# Fitting a nanobody to a bacterial cytochrome c

The starting design is a nanobody with this sequence: QVQLAESGGGLVQPGGSLRLSCSASGGTSGIFEMGWYRQAPGKQRELVASIFPGSPDTTNYADSVKGRFTISRDNVEKRVYLEMNNLKPEDTAVYYCNALTYFRAYWGQGTQVTVSS

It sits mainly against loops of its target, a bacterial cytochrome c (mono- and diheme variants): MKTLKRACTAAGLFTLAAGLALPLAGRAQERDPDDLIQRGRYLAQVASCNDCHTPGYFMSGGQVPETLWLTGDNFGWRGPWGTTYGSNLRLYLQNLSEEEWIRDARTLRRRPPMPWFNLNIMEEDDLRALYHYIRSLGEPGEPAPAYVPPDQEPATAYARFPSPPPGE

The two are predicted to dock like this:
Amino acid sequence: MKTLKRACTAAGLFTLAAGLALPLAGRAQERDPDDLIQRGRYLAQVASCNDCHTPGYFMSGGQVPETLWLTGDNFGWRGPWGTTYGSNLRLYLQNLSEEEWIRDARTLRRRPPMPWFNLNIMEEDDLRALYHYIRSLGEPGEPAPAYVPPDQEPATAYARFPSPPPGE
Amino acid sequence: QVQLAESGGGLVQPGGSLRLSCSASGGTSGIFEMGWYRQAPGKQRELVASIFPGSPDTTNYADSVKGRFTISRDNVEKRVYLEMNNLKPEDTAVYYCNALTYFRAYWGQGTQVTVSS
């Protein structure tokens, strides 16, 4: 009877379709380290980490070698809050575990113009990608200058934010 | 406008404790950070501690006071506190409450803290 040989063939086709789905799902969960670093590099750029945390990045239109990326900047951001500096992110992250970074990113607050509120809502996989990328960068170098309170003049160059509206 | 009122300064012996309090009144809705600064004779005013309200609050401390001073706030009353423990003569200064908005910085009148035997 010819029916017994055809039953084995039908089971094989069903197993093949299920097998294709499983490998794709597994690979998506187990991100290649190079994929995390590539993603983190992209995020550091489009989330504007470099704009303030890389010396000269904003003013050069992004023409800074990656060897200097995220090492902090001596260029200040001055407003009614005082003068702030983009910190050395290589230094900041070298002392944190991945889980500590994720907790910090979710809860931190910073003086203007650091957009901490955007960081608080970043997807966890993207925070992991940033962590691994920044940790893959070279020697951290020195800290950025310390915060200068509103009643003191910084010793560094700075961008000055506009005055408050009249009547405020 | 924001008005800041400090209290709790005074004379204390080395190793003693004080608690400073600062209340903010007026148009307080724009305040994103409150803190304490101090100015000793002949020195520039320096940040002692700051607090960013949140869940949880974010706090920062000068290295010279870490482990000895604690900043905290009362969420309902728009009040901040500085608990100062193990006080040293080097902590002698006028302490100023500070509040930051995106458009202005506000300062209290200051309260004297003197650590002397």
């Amino acid at each position: 009877m010819k029916t017994l040989k055809r039953a084995c063939t039908a089971a094989g086709l069903f197993t093949l379709a299920a097998g294709l789905a499983l490998p794709l799902a597994g690979r998506a969960q187990e991100r290649d380290p190079d994929d995390l670093i590539q993603r983190g590099r992209y995020l550091a750029q489009v989330a504007s980490c470099n704009d303030c945390h890389t010396p000269g990045y904003f003013m050069s239109g992004g023409q800074v070698p990656e060897t200097l990326w995220l090492t902090g900047d001596n260029f200040g951001w001055r407003g009614p809050w005082g003068t702030t500096y983009g910190s050395n992110l290589r230094l900041y992250l070298q002392n944190l575990s991945e889980e500590e970074w994720i907790r910090d990113a979710r809860t931190l607050r910073r003086r203007p113009p650091m957009p901490w509120f955007n960081l608080n809502i970043m997807e966890e996989d993207d925070l992991r990608a940033l962590y691994h990328y920044i940790r893959s960068l070279g020697e951290p170098g020195e800290p950025a200058p310390a915060y200068v309170p509103p009643d003191q003049e910084p010793a560094t160059a700075y961008a000055r934010f506009p005055s408050p509206p009249p009547g405020e | 406008q924001v008005q800041l009122a400090e209290s709790g300064g005074g004379l204390v012996q080395p190793g003693g404790s004080l608690r400073l309090s600062c209340s903010a009144s007026g148009g307080t809705s724009g305040i994103f950070e409150m803190g304490w600064y101090r100015q000793a004779p002949g020195k520039q005013r320096e940040l002692v501690a700051s607090i960013f309200p949140g869940s949880p609050d974010t706090t920062n401390y000068a290295d010279s006071v870490k482990g000895r001073f604690t900043i905290s706030r009362d969420n309902v009353e728009k009040r901040v506190y500085l608990e100062m423990n193990n006080l040293k003569p080097e902590d002698t200064a006028v302490y100023y409450c500070n509040a930051l908005t995106y458009f202005r910085a506000y300062w209290g009148q200051g309260t004297q803290v003197t650590v002397s035997s």

CDR1 and CDR2 meet an arginine-rich stretch from target T107 to P112. CDR3 reaches target W81, P112, P150 and the C-terminal tail, while the framework rests on target P149 to Q152. Numbering is sequential along each chain, and residues are the binder's unless marked as the target's. All structures and outcomes here are computed predictions, not measurements.

## Around the target's arginine-rich loop

What does E33W+P53M+G54D+L100V do, when E33 forms a salt bridge with target R111, P53 and G54 graze target R109, and L100 lies against target W81?

This design scores far below the start and has no reliable pose. Losing the charge pair or shortening the leucine could be responsible, but neither is isolated.

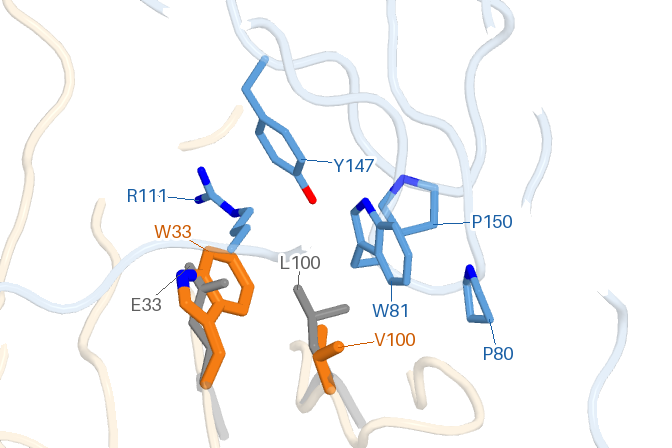
L100V and E33W are overlaid on the earlier pose near target W81, R111 and P150, with old side chains gray, new ones orange and target residues blue. Throughout, dashed lines are the polar contacts of just the one model drawn; the text goes by what most predictions agree on, which may be fewer bonds.

F32 and Y102 rest on target P112, E33 pairs with target R111, and F52 covers target R109 to R111. How does F32Y+E33S+F52L+Y102R fare?

It is predicted to be very damaging, and its placement is uncertain. Removing an acid and adding an arginine plausibly suits this positive surface poorly.

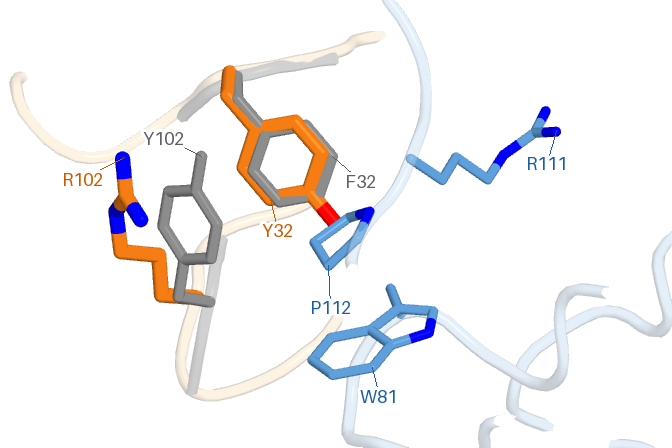
Y102R and F32Y are overlaid on the earlier pose near target W81, R111 and P112.

What about F32Y+E33T+P53T+S55Y, which changes the same CDR1 contacts and two residues that brush target R109 and T107?

The set is predicted to be tolerated, scoring about level with the start, which remains the running best. The pose differs, however: Y32 meets target P80 and P162, T33 grazes target P80, Y55 lies on target R109, and T53 has no steady partner. The new packing may offset the lost salt bridge.

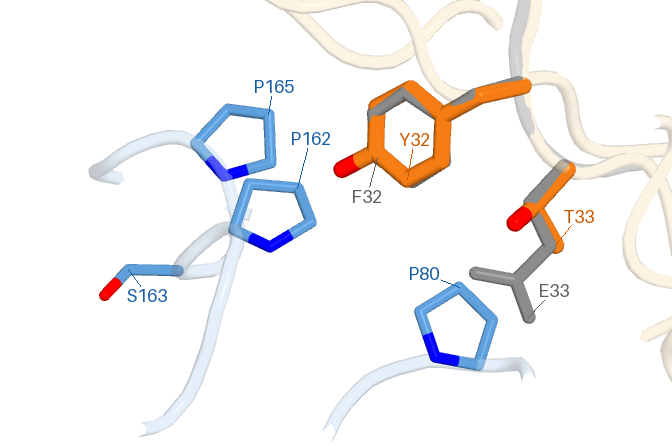
F32Y and E33T appear near target P80 and P162, with the old binder overlaid on the new pose.

L100 touches target W81, and A105 touches target P150. What follows from L100K+A105V?

The pair is computed to be highly unfavorable, with no dependable pose. A charged lysine may be costly beside tryptophan, or valine may crowd the proline.

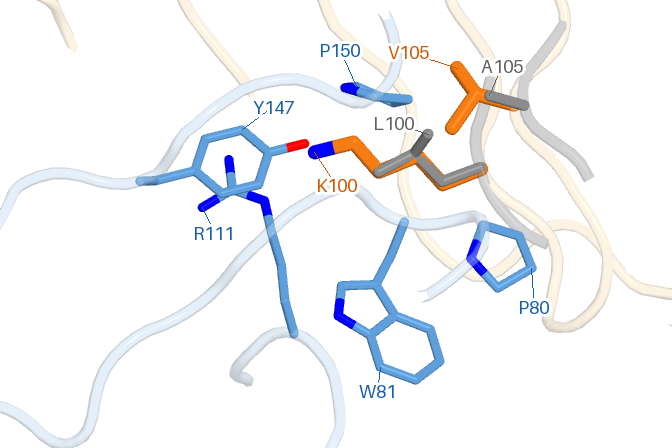
L100K and A105V are overlaid on the earlier pose near target W81 and P150.

G54 only skims target R109, as S55 does target T107. How does G54D+S55R compare?

It scores above the start and becomes the running best. D54 forms a salt bridge with target R109, while R55 lies along target T107 and R109 and hydrogen-bonds to the threonine's backbone. These gains seem to outweigh the lost packing of F52 on target R111 and P56 on target T107.

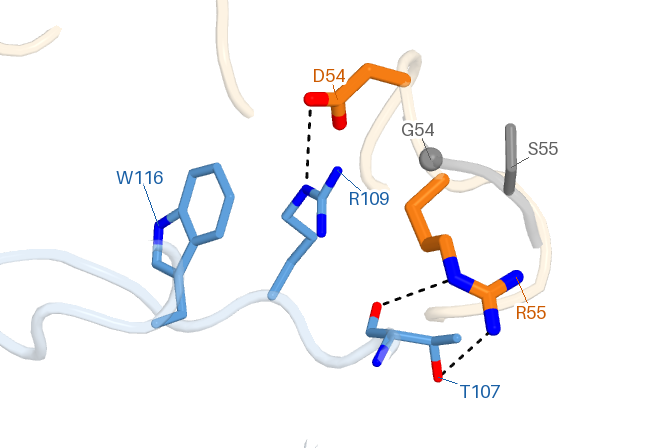
S55R and G54D appear near target T107, R109 and W116, with the old binder overlaid on the new pose.

## CDR3 at target P80 and W81, with the neighboring loops

T101 grazes target P80, and R104 now only brushes target P80, P164 and E168. F103 rests on target P164, and A105 on target P150. What does T101G+F103V+R104S+A105S do?

The set is predicted to be advantageous and joins the running best. S105 hydrogen-bonds to the backbone of target P80, which G101, V103 and S104 touch only lightly. F32 gains packing on target W81, and L100 on target P150. Trimming side chains may let the loop settle more closely, though no single substitution can take the credit.

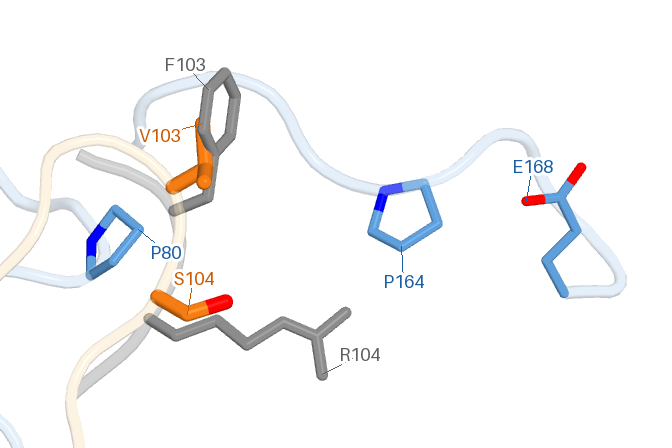
F103V and R104S are shown with target P80, P164 and E168.

D54 and R55 engage target R109, L100 contacts target W81 and P150, and S105 bonds to target P80. Where does D54T+R55Q+L100Y+S105N land?

It scores far below the running best and cannot be placed reliably. Threonine cannot keep the salt bridge, and the larger residues at 100 and 105 may not fit.

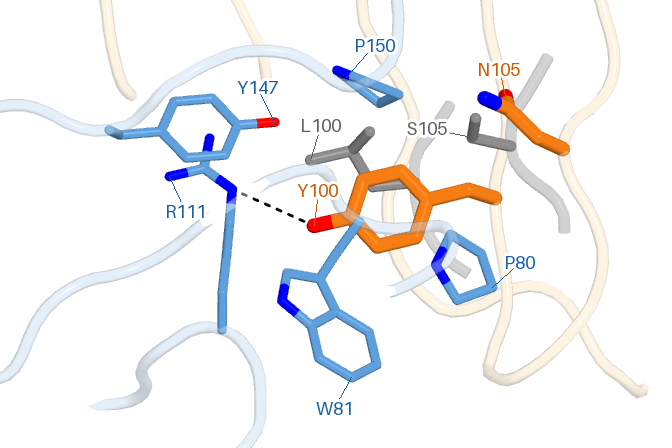
L100Y and S105N are shown with target P80, W81 and P150.

R55 lies on target T107 and R109, close to the latter's positive charge, and S105 bonds to target P80. What is expected of R55Y+S105A?

A much weaker binder is expected, with no clear pose. Both new residues were accommodated in earlier designs, so the cost probably depends on context: the remodeled CDR3 may rely on the serine hydroxyl.

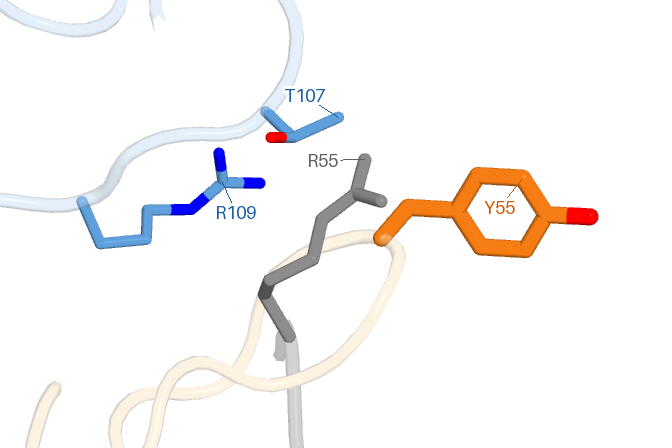
R55Y is overlaid on the earlier pose near target T107 and R109.

How does R55D+L100M fare, reversing the charge beside target R109 and replacing the leucine on target W81 and P150?

It is computed to be strongly unfavorable. D55 still touches target R109, and M100 keeps the leucine's partners. Yet D54 loses its salt bridge, S105 trades its hydrogen bond for simple packing, and W107 leaves target D151. The substitutions may shift the binder enough to disrupt contacts elsewhere.

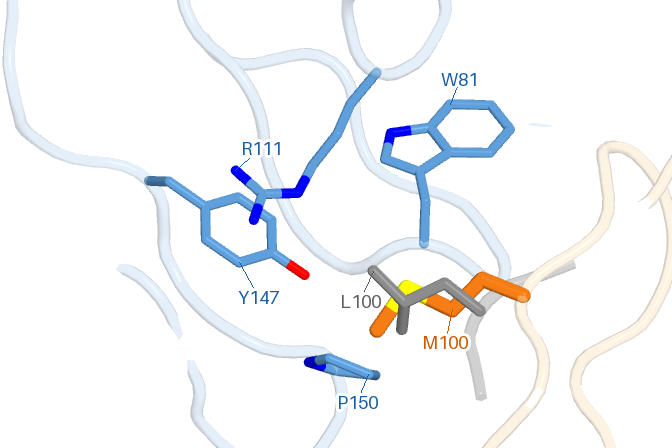
L100M is shown with target W81, R111, Y147 and P150.

G101 lightly touches target P80 and W81, and S105 bonds to that proline's backbone. What comes of G101V+S105Y?

The prediction is that this pair is severely damaging, and no trustworthy pose emerges. Both substitutions add bulk where room may be scarce, and tyrosine is unlikely to reproduce serine's short hydrogen-bonding reach.

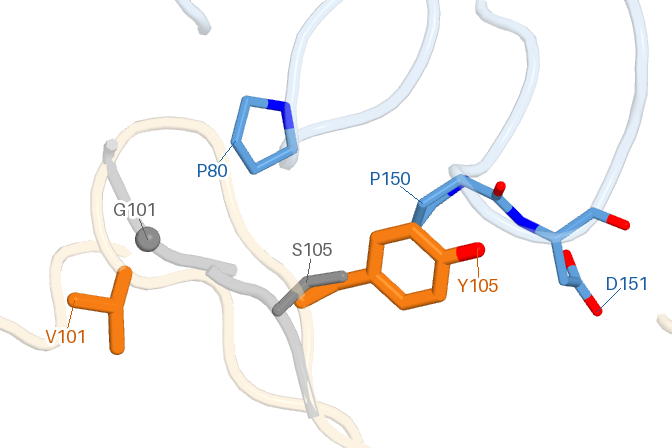
S105Y and G101V are overlaid on the earlier pose near target P80, P150 and D151.

F52 covers target R109 and R110, L100 meets target W81 and P150, Y102 rests on target P112, and S105 bonds to target P80. How does F52Y+L100A+Y102M+S105G compare?

This design scores far below the running best, with its position unresolved. Giving up the leucine's bulk, an aromatic ring and the serine hydroxyl probably removes too much support. The part played by F52Y is unknown.

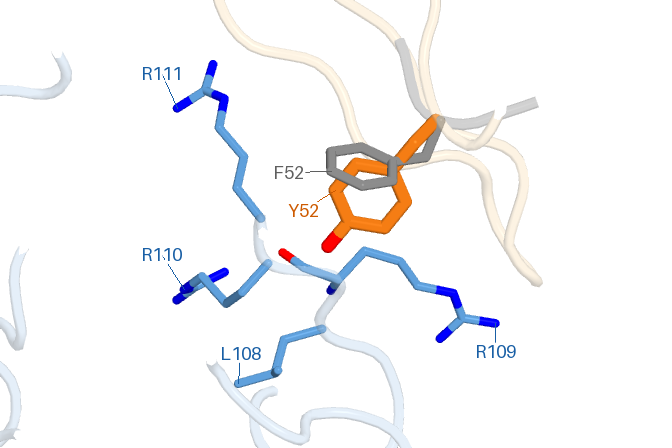
F52Y is overlaid on the earlier pose near target R109, R110 and R111.

What happens with E33D+L100T, given that E33 pairs with target R111 and L100 sits against target W81 and P150?

The design is expected to be a far weaker binder and has no dependable pose. Aspartate keeps the charge but may fall short of the arginine, while threonine offers the rings less nonpolar surface.

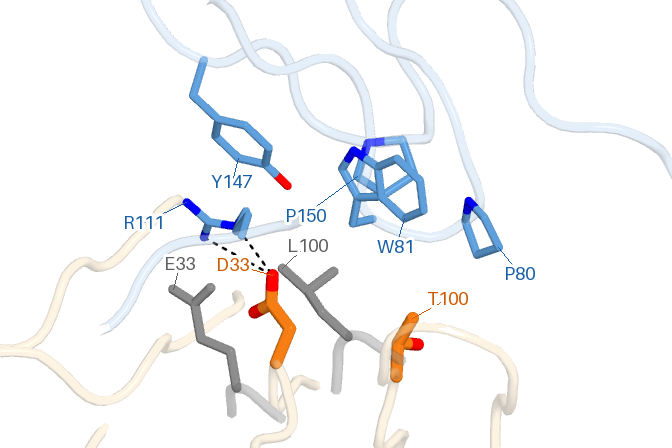
L100T and E33D are shown with target W81, R111 and P150.

R55 lies along target T107 and R109, while V103 and S104 skim target P80 and S105 bonds to it. What does R55S+V103F+S104T+S105A do?

It is predicted to be very damaging and leaves the pose uncertain. Three substitutions restore starting residues, plausibly undoing the contacts gained at 55 and 105.

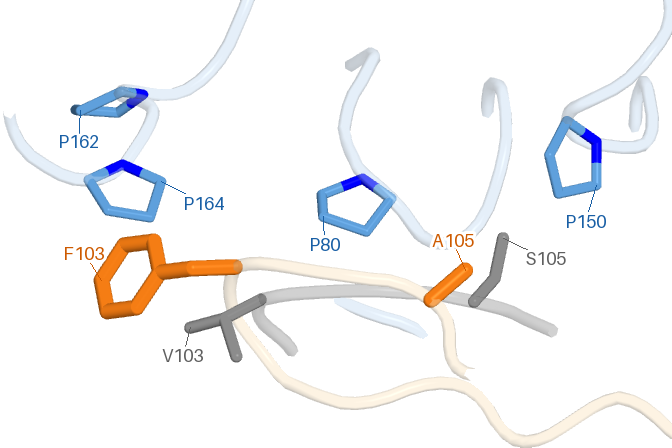
V103F and S105A are shown with target P80, P150 and P164.

## CDR2 and the stretch from target T107 to P112

P53 now has no steady target contact, and T58 only brushes target T107 and R109. How does P53V+T58S fare?

The pair is computed to be favorable and is carried into the running best. S58 packs against target R109, while V53 still lacks a steady partner. The smaller serine may approach more easily, or replacing proline may relax the loop; the contacts do not settle which.

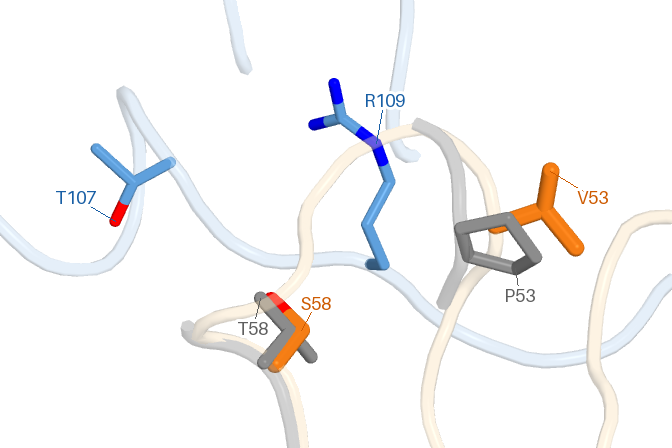
T58S and P53V are shown with target T107 and R109.

D54 forms a salt bridge with target R109, and Y102 leans on target P112. What follows from D54E+Y102N?

The design scores far below the running best. E54 only grazes target R109, and N102 makes glancing contact with target P80, W81 and P112. The longer acid seems poorly placed for the salt bridge, and asparagine lacks a ring to lay against proline.

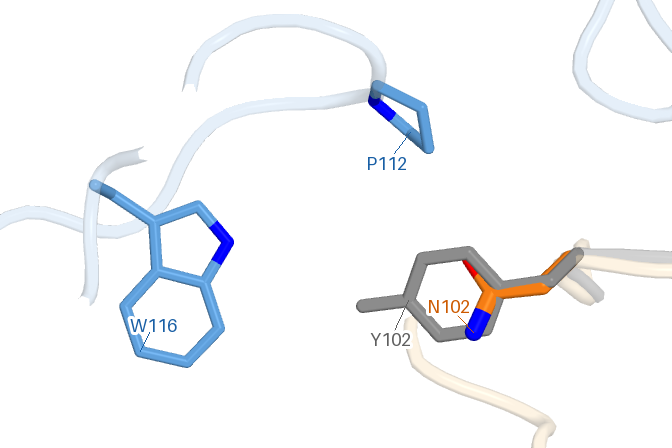
Y102N is shown with target P112 and W116.

## The whole interface

The best design overall carries P53V+G54D+S55R+T58S+T101G+F103V+R104S+A105S and scores far above the start.

Its sequence is: QVQLAESGGGLVQPGGSLRLSCSASGGTSGIFEMGWYRQAPGKQRELVASIFVDRPDSTNYADSVKGRFTISRDNVEKRVYLEMNNLKPEDTAVYYCNALGYVSSYWGQGTQVTVSS

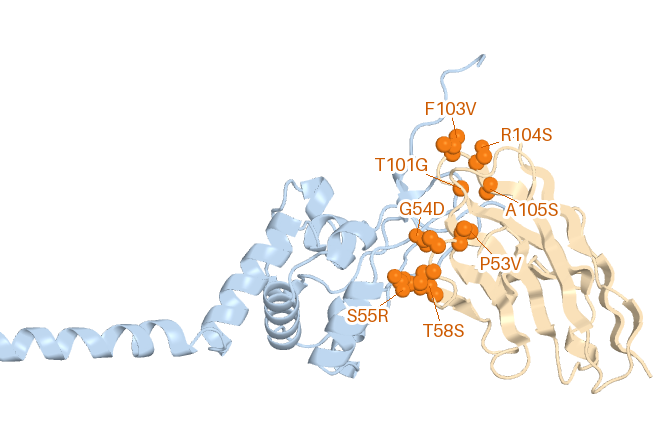
The final complex shows the target in pale blue, the binder in pale orange, and side chains that differ from the start as orange spheres.

The predictions favor acids of suitable length facing the target's arginines: E33 for target R111 and D54 for target R109, with F52, R55 and S58 packing alongside. They favor aromatic or nonpolar side chains against the target's rings: F32 on target W81 and P112, Y102 on target P112, and L100 on target W81 and P150. Elsewhere in CDR3 they prefer small residues, including a serine at 105 that bonds to the backbone of target P80. Framework Y37, R45 and W107, never varied, hold target P149 to Q152.

In this pose, the predictions argue against removing or resizing the acids, replacing R55, L100, Y102 or S105, and adding bulk at 101. Because every substitution came with others, each single-position preference remains an inference.